A tryptophan on one of the target's strands lies among the residues of this binding site, along with neighbouring helices and loops. The target is an Activator of Hsp90 ATPase homologue 1/2-like C-terminal domain-containing protein from Pedobacter, possibly just one domain of it, and the binder is a nanobody. Every structure and binding outcome here comes from computation, and none is measured.

Target sequence: MRIEKSVLINTTPDKIWKVFTNPLITRKLGGIYKTDWNPDSFFGWQNLSGIQITYGRLLDYRPGEYLKHELFTGKDMQELSSVISYTTMFKHDHTILYATEELFEELTDAEFGDAVSGWEAALQELKKVAESPSDLKIK

Starting nanobody: EVQLVESGGGLVQPGGSLRLSCAASGGTIRFYWLGWFRQAPGKEREFVAAIYLFTKMQAYADSVKGRFTISADNSKNTAYLQMNSLKPEDTAVYYCAKIKHPFAYDWGQGTLVTVSS

Predicted structure:
């Protein structure tokens, strides 16, 4: 099953991608990505207390353009749960951020609705941080 | 918080126990965690514990490991935090959280836990 969501963000692609890649900015979302940004490396969300929350693997990262990673689940965090990808499309005076999650199992309508709701909320938080003027200054 | 019903706070002596509960209205068990954060006066809100309802996977802050236990009743969409061996430094407002995504939280109203003689 596949979830595709987008959000309009009133900023440049560069500022959006810094929300993913600059820990000083990322922490405004409540954590950071733990990764060395190389393909096949670990890729997971670590909260501000240093607790690893998600476990995954980086599949593809093209600076300023594209991010694709696996998300693991299960008792030992070794079972593939989904593949998540992000991309941006610049529209002159704003950017559209696209997020896709491909899940390897069937969902009920209620489960799909919850997953979509979670993505909608997440994209709004990302929009809020990316549009913040104080910490995303170009200079 | 409209979607989260918290209970279980109070005053307890050092070494005592309390049990917090957090019920989420609506939703399934699959795409969110339930958990707690706490905030002591003059400090930043910090993570305490969370449980992924679908797999029962648990996460704990180091400061509470071995003393606090999180559990869930999926039939009630409810998580429980058993807090044993309480210390004065555990004194805080405890906020239930529905974690819908690593970046997306719904917060409860908070419940005060006071550990003092």
């Amino acid at each position: 099953m596949r979830i595709e969501k987008s959000v309009l963000i009133n900023t440049t692609p560069d500022k959006i991608w810094k929300v993913f890649t600059n820990p000083l900015i990322t922490r405004k979302l409540g954590g950071i990505y733990k990764t060395d940004w190389n393909p096949d490396s670990f890729f997971g969300w670590q909260n501000l207390s240093g607790i690893q929350i998600t476990y995954g693997r980086l599949l593809d990262y093209r600076p300023g353009e594209y991010l694709k990673h696996e998300l693991f689940t299960g008792k030992d965090m070794q079972e593939l749960s989904s593949v998540i990808s992000y991309t941006t499309m610049f529209k002159h005076d704003h950017t559209i951020l696209y997020a896709t999650e491909e899940l390897f199992e069937e969902l009920t309508d209620a489960e799909f609705g919850d997953a979509v709701s979670g993505w909608e909320a997440a994209l709004q938080e990302l929009k809020k941080v990316a549009e913040s003027p104080s910490d995303l200054k170009i200079k | 918080e409209v979607q989260l019903v918290e209970s279980g706070g109070g005053l307890v002596q050092p070494g005592g126990s309390l049990r917090l509960s957090c019920a989420a209205s609506g939703g399934t068990i699959r795409f969110y965690w339930l958990g707690w954060f706490r905030q002591a006066p003059g400090k930043e809100r910090e993570f305490v514990a969370a449980i992924y309802l679908f797999t029962k996977m648990q996460a704990y802050a180091d400061s509470v490991k071995g003393r606090f236990t999180i559990s869930a009743d999926n039939s009630k969409n409810t998580a429980y935090l058993q807090m044993n061996s309480l210390k004065p430094e555990d004194t805080a407002v405890y906020y239930c959280a529905k974690i819908k995504h690593p970046f997306a939280y719904d917060w409860g109203q908070g419940t005060l836990v006071t550990v003092s003689s």

Numbering runs sequentially along each chain, with no antibody scheme. Edited residues always belong to the binder, and the residues they touch belong to the target. Each candidate is built on the running best and compared with it.

## Candidate 1

Problem: Pro102 in CDR3 rests against the target's Trp45. What does P102L do?

Solution: The edit is predicted to be damaging. Leu102 meets Thr54 instead, the binder shifts, and its Phe31 leaves Glu111 and Ala115. Proline's rigid ring may help hold the loop in place.

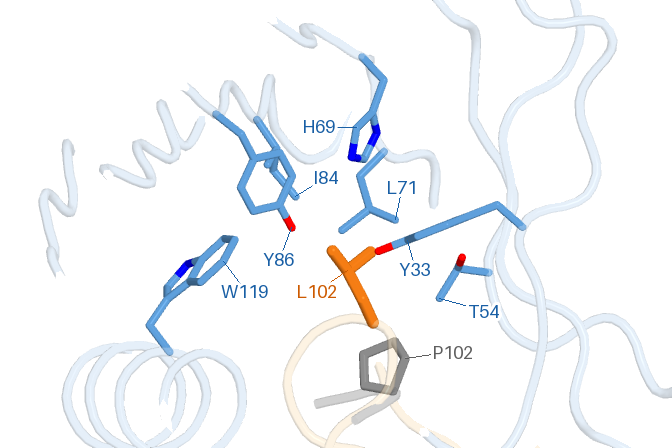
P102L near the target's Thr54 and Trp119, with the old side chain gray, the new one orange and target residues blue. These views use one predicted model apiece and draw its polar contacts as dashes; only those that persist from model to model count as bonds in the text.

## Candidate 2

Problem: Thr55 in CDR2 has no lasting contact, while Phe103 in CDR3 touches Leu29, Trp45 and Ala122. How does T55N/F103W fare?

Solution: It is predicted to bind better and becomes the running best. Asn55 hydrogen-bonds to the Gly74 backbone. Trp103 keeps the old contacts and adds Phe20, Tyr33, Tyr86 and Leu126, probably filling a hydrophobic pocket more fully. Either edit could contribute.

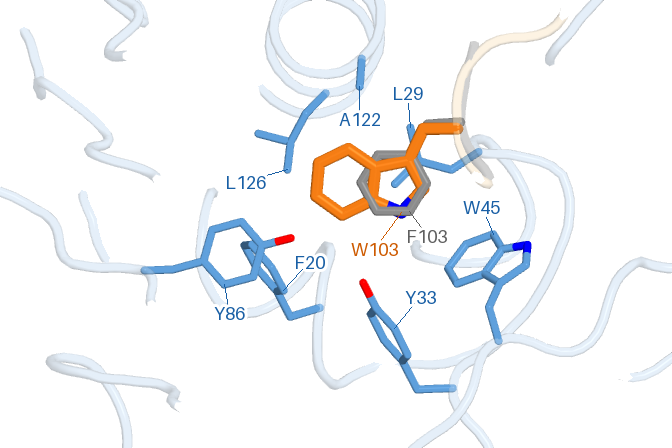
F103W among the target's Phe20, Leu29, Trp45 and Tyr86.

## Candidate 3

Problem: Arg30 in CDR1 forms salt bridges with Glu105 and Glu111, and Asn55 bonds to the Gly74 backbone. What follows from R30H/N55Q?

Solution: The predicted effect is strongly negative. His30 manages only a hydrogen bond to Glu111, and Gln55 finds no stable partner. Losing a positive charge and lengthening a well-placed amide are both plausible costs.

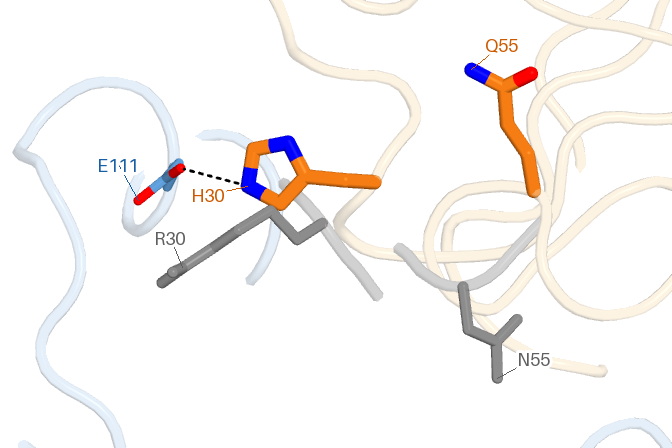
R30H/N55Q with the target's Glu111, the old binder overlaid on the new pose.

## Candidate 4

Problem: Pro102 now touches Trp45 and Thr54. How does P102F compare?

Solution: It is predicted to bind worse. Phe102 adds His69, Ile84 and a backbone hydrogen bond to Trp45, but the binder's Trp103 loses Phe20 and Tyr86. The ring seems to gain its contacts at its neighbour's expense.

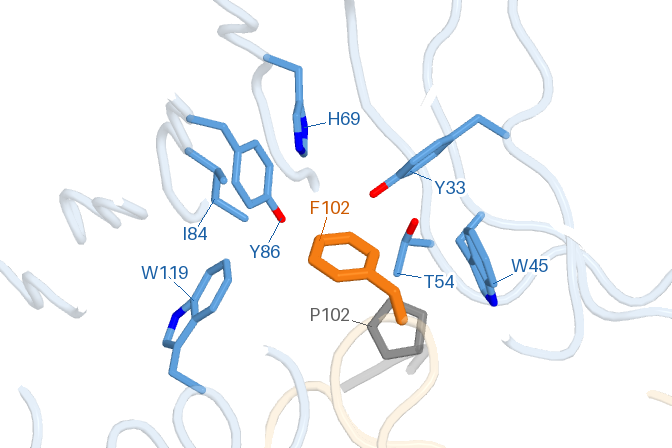
P102F beside the target's Trp45, Thr54, His69 and Ile84.

## Candidate 5

Problem: In CDR2, Tyr52 hydrogen-bonds to Thr73 and touches Met77, while Phe54 lies against Gly74. What does Y52H/F54I bring?

Solution: The pair is predicted to be advantageous and is carried forward. His52 has no regular contact and Ile54 only grazes the loop from Thr73 to Lys75, so their own contacts do not explain the gain. Elsewhere, the binder's Thr28 and Tyr32 engage Asp114 and its Trp33 reaches Ile51, perhaps reflecting better seating.

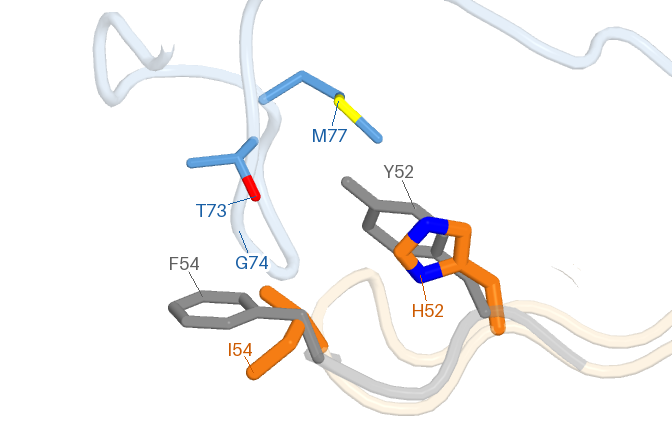
Y52H/F54I near the target's Thr73, Gly74 and Met77.

## Candidate 6

Problem: Phe31 in CDR1 touches Leu107 and Glu111. Pro102 lies against Trp45 and hydrogen-bonds to it through the backbone. What happens with F31R/P102L?

Solution: The pair is predicted to be tolerated, with about the same result, and is not kept. Arg31 retains the old contacts and adds a salt bridge to Glu105. Leu102 lacks the hydrogen bond, and the binder's Trp103 loses Phe20 and Tyr86. A gain and a loss may be cancelling.

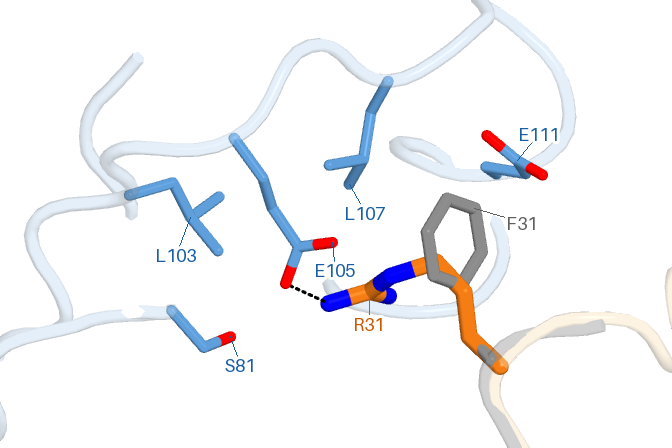
F31R beside the target's Glu105, Leu107 and Glu111.

## Candidate 7

Problem: Phe31 sits against Leu107 and Glu111. Trp33, also in CDR1, covers Ile51 and Ile53 and bonds to the Ile53 backbone. How does F31W/W33A do?

Solution: It is predicted to bind far worse. The binder moves, Trp31 ends up on Leu71, and Ala33 holds nothing steadily. Alanine can neither cover the isoleucines nor offer a side-chain hydrogen bond, though bulk at 31 may also contribute.

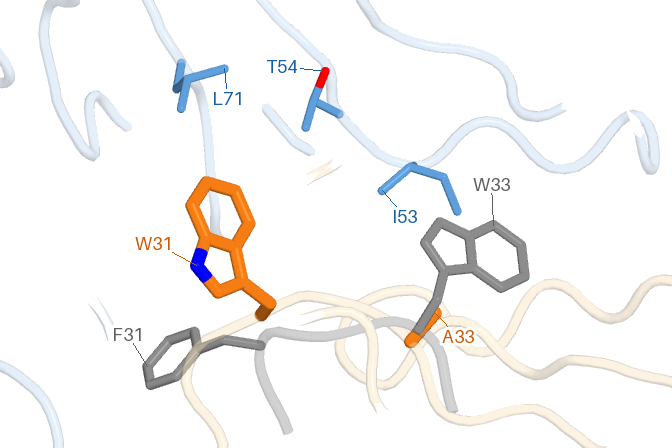
F31W/W33A near the target's Ile53, Thr54 and Leu71, the old binder overlaid on the new pose.

## Candidate 8

Problem: In CDR3, Pro102 contacts Trp45 and Tyr105 hydrogen-bonds to Asn47. What comes of P102L/Y105D?

Solution: The edits are predicted to be very damaging. The pose changes, Leu102 moves to Trp119 and Ala122, and Asp105 lacks a partner. The loop has probably lost supports on both sides of its tryptophan.

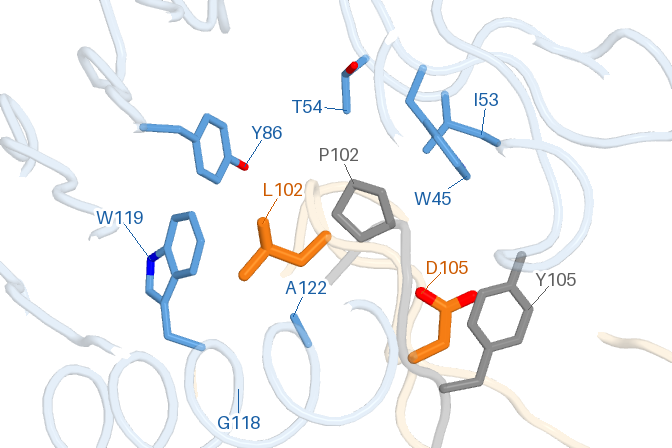
P102L/Y105D with the target's Trp45, Trp119 and Ala122.

## Candidate 9

Problem: Ile99 in CDR3 touches Ile53, and Pro102 touches Trp45. What is the effect of I99F/P102L?

Solution: The predicted effect is sharply negative. Phe99 spans Ile53 and Thr54, while Leu102 again leaves Trp45 for Trp119 and Ala122. The binder's Thr28 and Tyr32 lose contacts with Asp114, suggesting that a bulkier CDR3 disturbs CDR1.

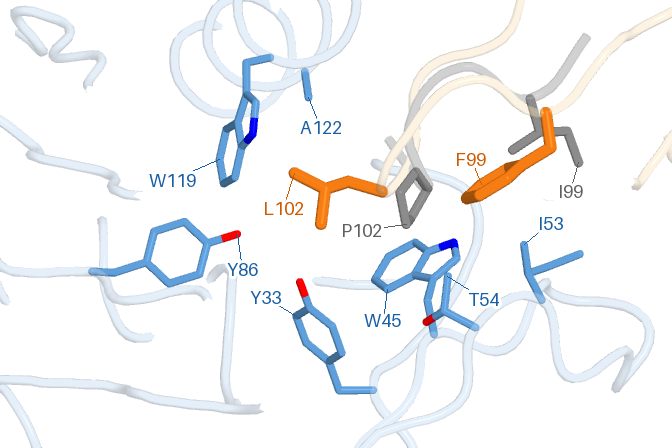
I99F/P102L near the target's Ile53, Thr54, Trp119 and Ala122.

## Candidate 10

Problem: Lys98 in CDR3 forms a salt bridge with Asp114, and Pro102 sits on Trp45. How does K98R/P102Y compare?

Solution: It is predicted to bind much worse. Arg98 preserves the bridge, and Tyr102 adds Thr54, Leu71 and Ile84. As with phenylalanine at 102, the binder's Trp103 loses Phe20 and Tyr86. This makes the ring the likelier cause, although K98R is not tested alone.

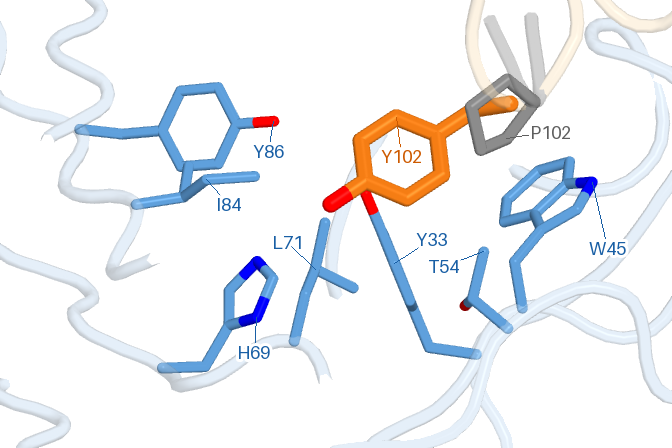
P102Y among the target's Trp45, Thr54, Leu71 and Ile84.

## Candidate 11

Problem: Trp103 occupies the pocket lined by Phe20, Leu29, Trp45, Tyr86, Ala122 and Leu126, and Tyr105 bonds to Asn47. What does W103K/Y105F do?

Solution: It is predicted to be highly damaging. Lys103 trades the pocket for a salt bridge with Glu125, and Phe105, lacking the hydroxyl, loses Asn47. An ion pair is probably poor compensation for a buried aromatic ring.

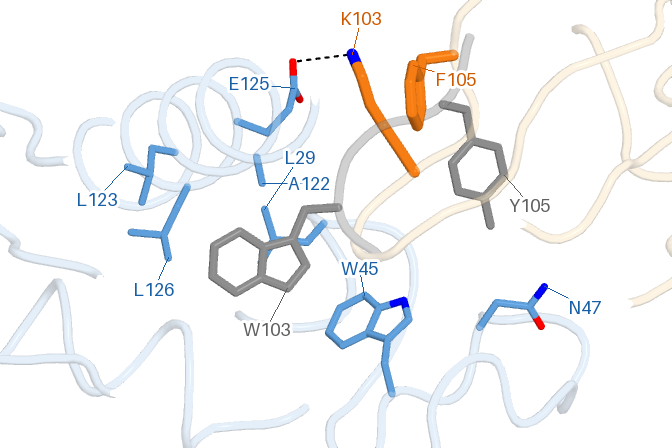
W103K/Y105F with the target's Trp45, Asn47 and Glu125.

## Candidate 12

Problem: Trp103 reaches into the pocket as far as Phe20 and Tyr86. How does W103P fare?

Solution: It is predicted to bind worse. Pro103 touches Leu29, Trp45, Ala122 and Glu125 but misses Phe20, Tyr86 and Leu126, and the binder repositions. This single edit suggests that the pocket needs a large side chain, though proline also constrains the backbone.

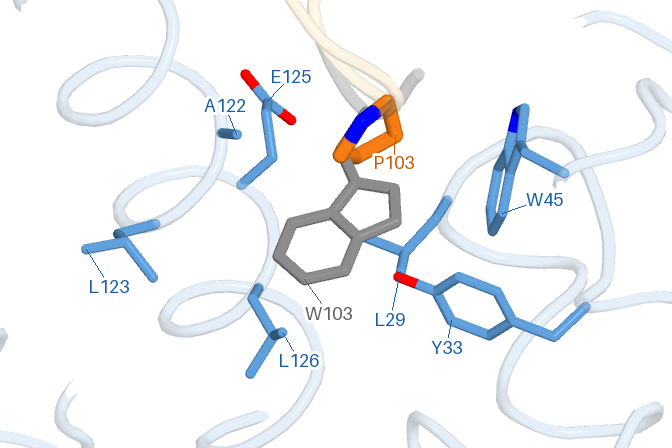
W103P near the target's Leu29, Trp45, Ala122 and Glu125.

## Candidate 13

Problem: Phe31 contacts Leu107 and Glu111, and Ile99 contacts Ile53. What results from F31N/I99A?

Solution: The predicted effect is heavily negative. Asn31 merely brushes Ile53, Ala99 makes no consistent contact, and the binder's Arg30 loses its bridge to Glu111. Both replacements probably offer too little nonpolar surface.

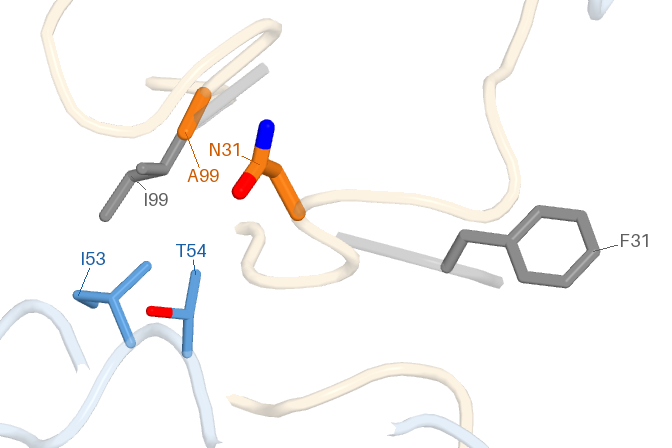
F31N/I99A near the target's Ile53 and Thr54, the old binder overlaid on the new pose.

## Candidate 14

Problem: In CDR1, Gly27 grazes Asp114, while Thr28 touches Glu111 and bonds to Asp114 through its backbone. What about G27N/T28D?

Solution: The pair is predicted to be damaging. Asn27 touches Glu111, but Asp28 brings a negative charge close to Asp114, and the binder's Arg30 and Phe31 both leave Glu111. Repulsion from this acidic helix is a likely reason, though losing glycine's flexibility may also matter.

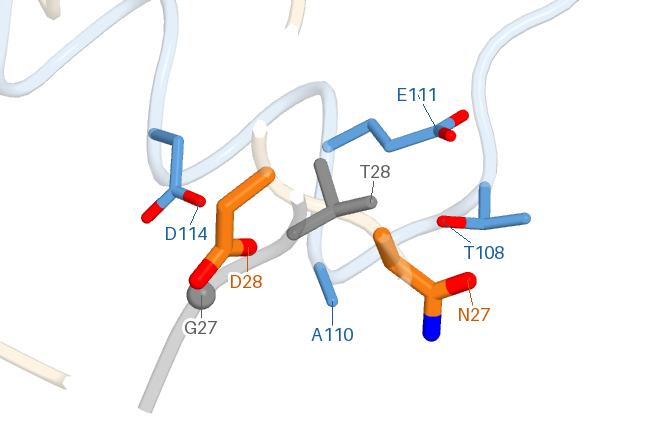
G27N/T28D beside the target's Ala110, Glu111 and Asp114.

## Candidate 15

Problem: Phe31 lies on Leu107 and Glu111, and Trp103 fills the hydrophobic pocket. How does F31M/W103N do?

Solution: It is predicted to bind far worse. Met31 keeps the old contacts, whereas Asn103 retains only Leu29 and Ala122. A small polar group in the pocket is the more probable cause.

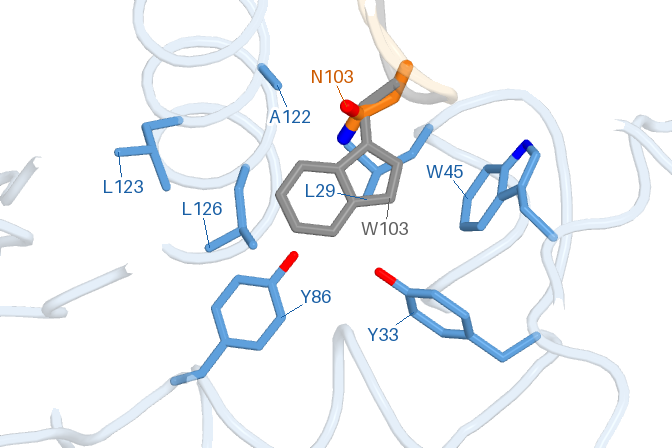
W103N among the target's Leu29, Trp45, Tyr86 and Ala122.

## Candidate 16

Problem: Asn55 hydrogen-bonds to Thr73 and the Gly74 backbone and touches Met77, while Tyr105 bonds to Asn47. What does N55Y/Y105P change?

Solution: The predicted effect is severely negative. The binder's Tyr55 simply leans on Gly74, and Pro105 has no persistent contact. The hydrogen bonds lost at both positions may account for this.

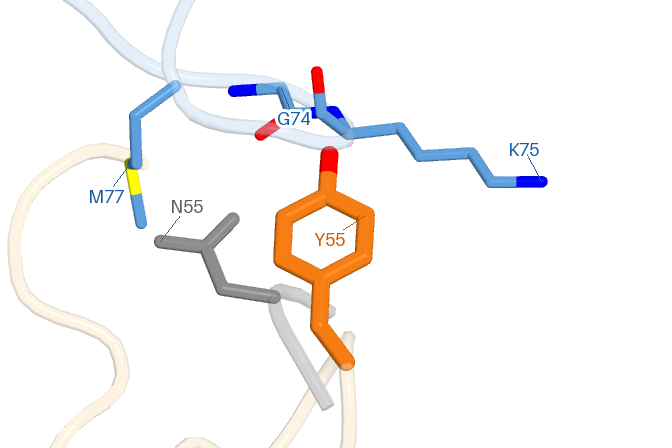
N55Y near the target's Gly74, Lys75 and Met77, the old binder overlaid on the new pose.

## Candidate 17

Problem: Phe31 rests on Leu107 and Glu111. What does F31R do by itself?

Solution: It is predicted to be advantageous and becomes the running best. Arg31 keeps both contacts and forms a salt bridge with Glu105, while the binder's Thr28 gains Ala110 and another hydrogen bond to Asp114. Arginine's long stem can apparently pack as the ring does while delivering charge to an acidic patch. Candidate 6 differs only by P102L, so that edit evidently offsets the benefit there.

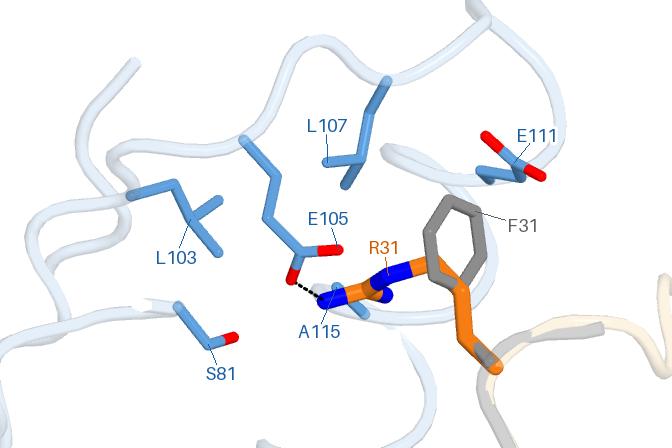
F31R beside the target's Leu103, Glu105, Leu107 and Glu111.

## What the predictions favor

The best design overall is candidate 17, carrying F31R/Y52H/F54I/T55N/F103W. It is predicted to bind far better than the starting nanobody, and its interface is modelled with confidence.

Final sequence: EVQLVESGGGLVQPGGSLRLSCAASGGTIRRYWLGWFRQAPGKEREFVAAIHLINKMQAYADSVKGRFTISADNSKNTAYLQMNSLKPEDTAVYYCAKIKHPWAYDWGQGTLVTVSS

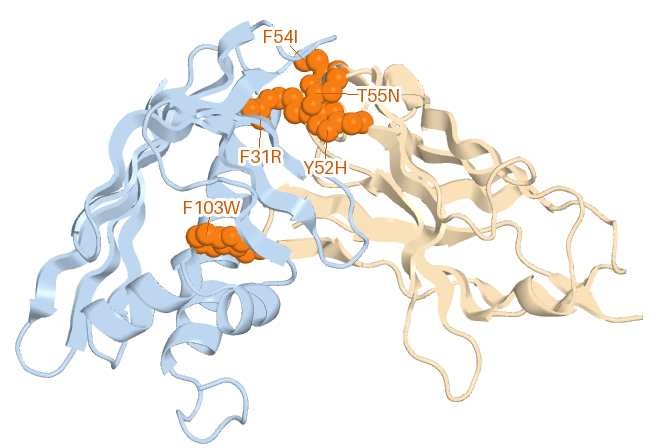
The final complex, with the target pale blue, the binder pale orange and the side chains that differ from the start as orange spheres.

The predictions favor a large aromatic side chain at binder position 103, with tryptophan filling the target's pocket around Phe20, Leu29, Trp45 and Tyr86. Next to it they favor a compact proline at 102, lying on Trp45.

The target's acidic patch appears to want positive side chains: the binder's Arg30 pairs with Glu111, Arg31 with Glu105 and Lys98 with Asp114, with Thr28 adding hydrogen bonds to Asp114. The target's Ile53 suits nonpolar cover from the binder's Trp33 and Ile99. Hydrogen bonds complete the interface, from the binder's Asn55 to Thr73 and Gly74 and from its Tyr105 to Asn47. Much of this rests on paired edits, so individual contributions remain uncertain.

The predictions argue against small or charged residues at 103, bulky ones at 102, an acid facing the target's Asp114, and alanine at 33 or 99. Extra contacts at one position are not predicted to help when they pull the binder's Trp103 away from the depths of its pocket.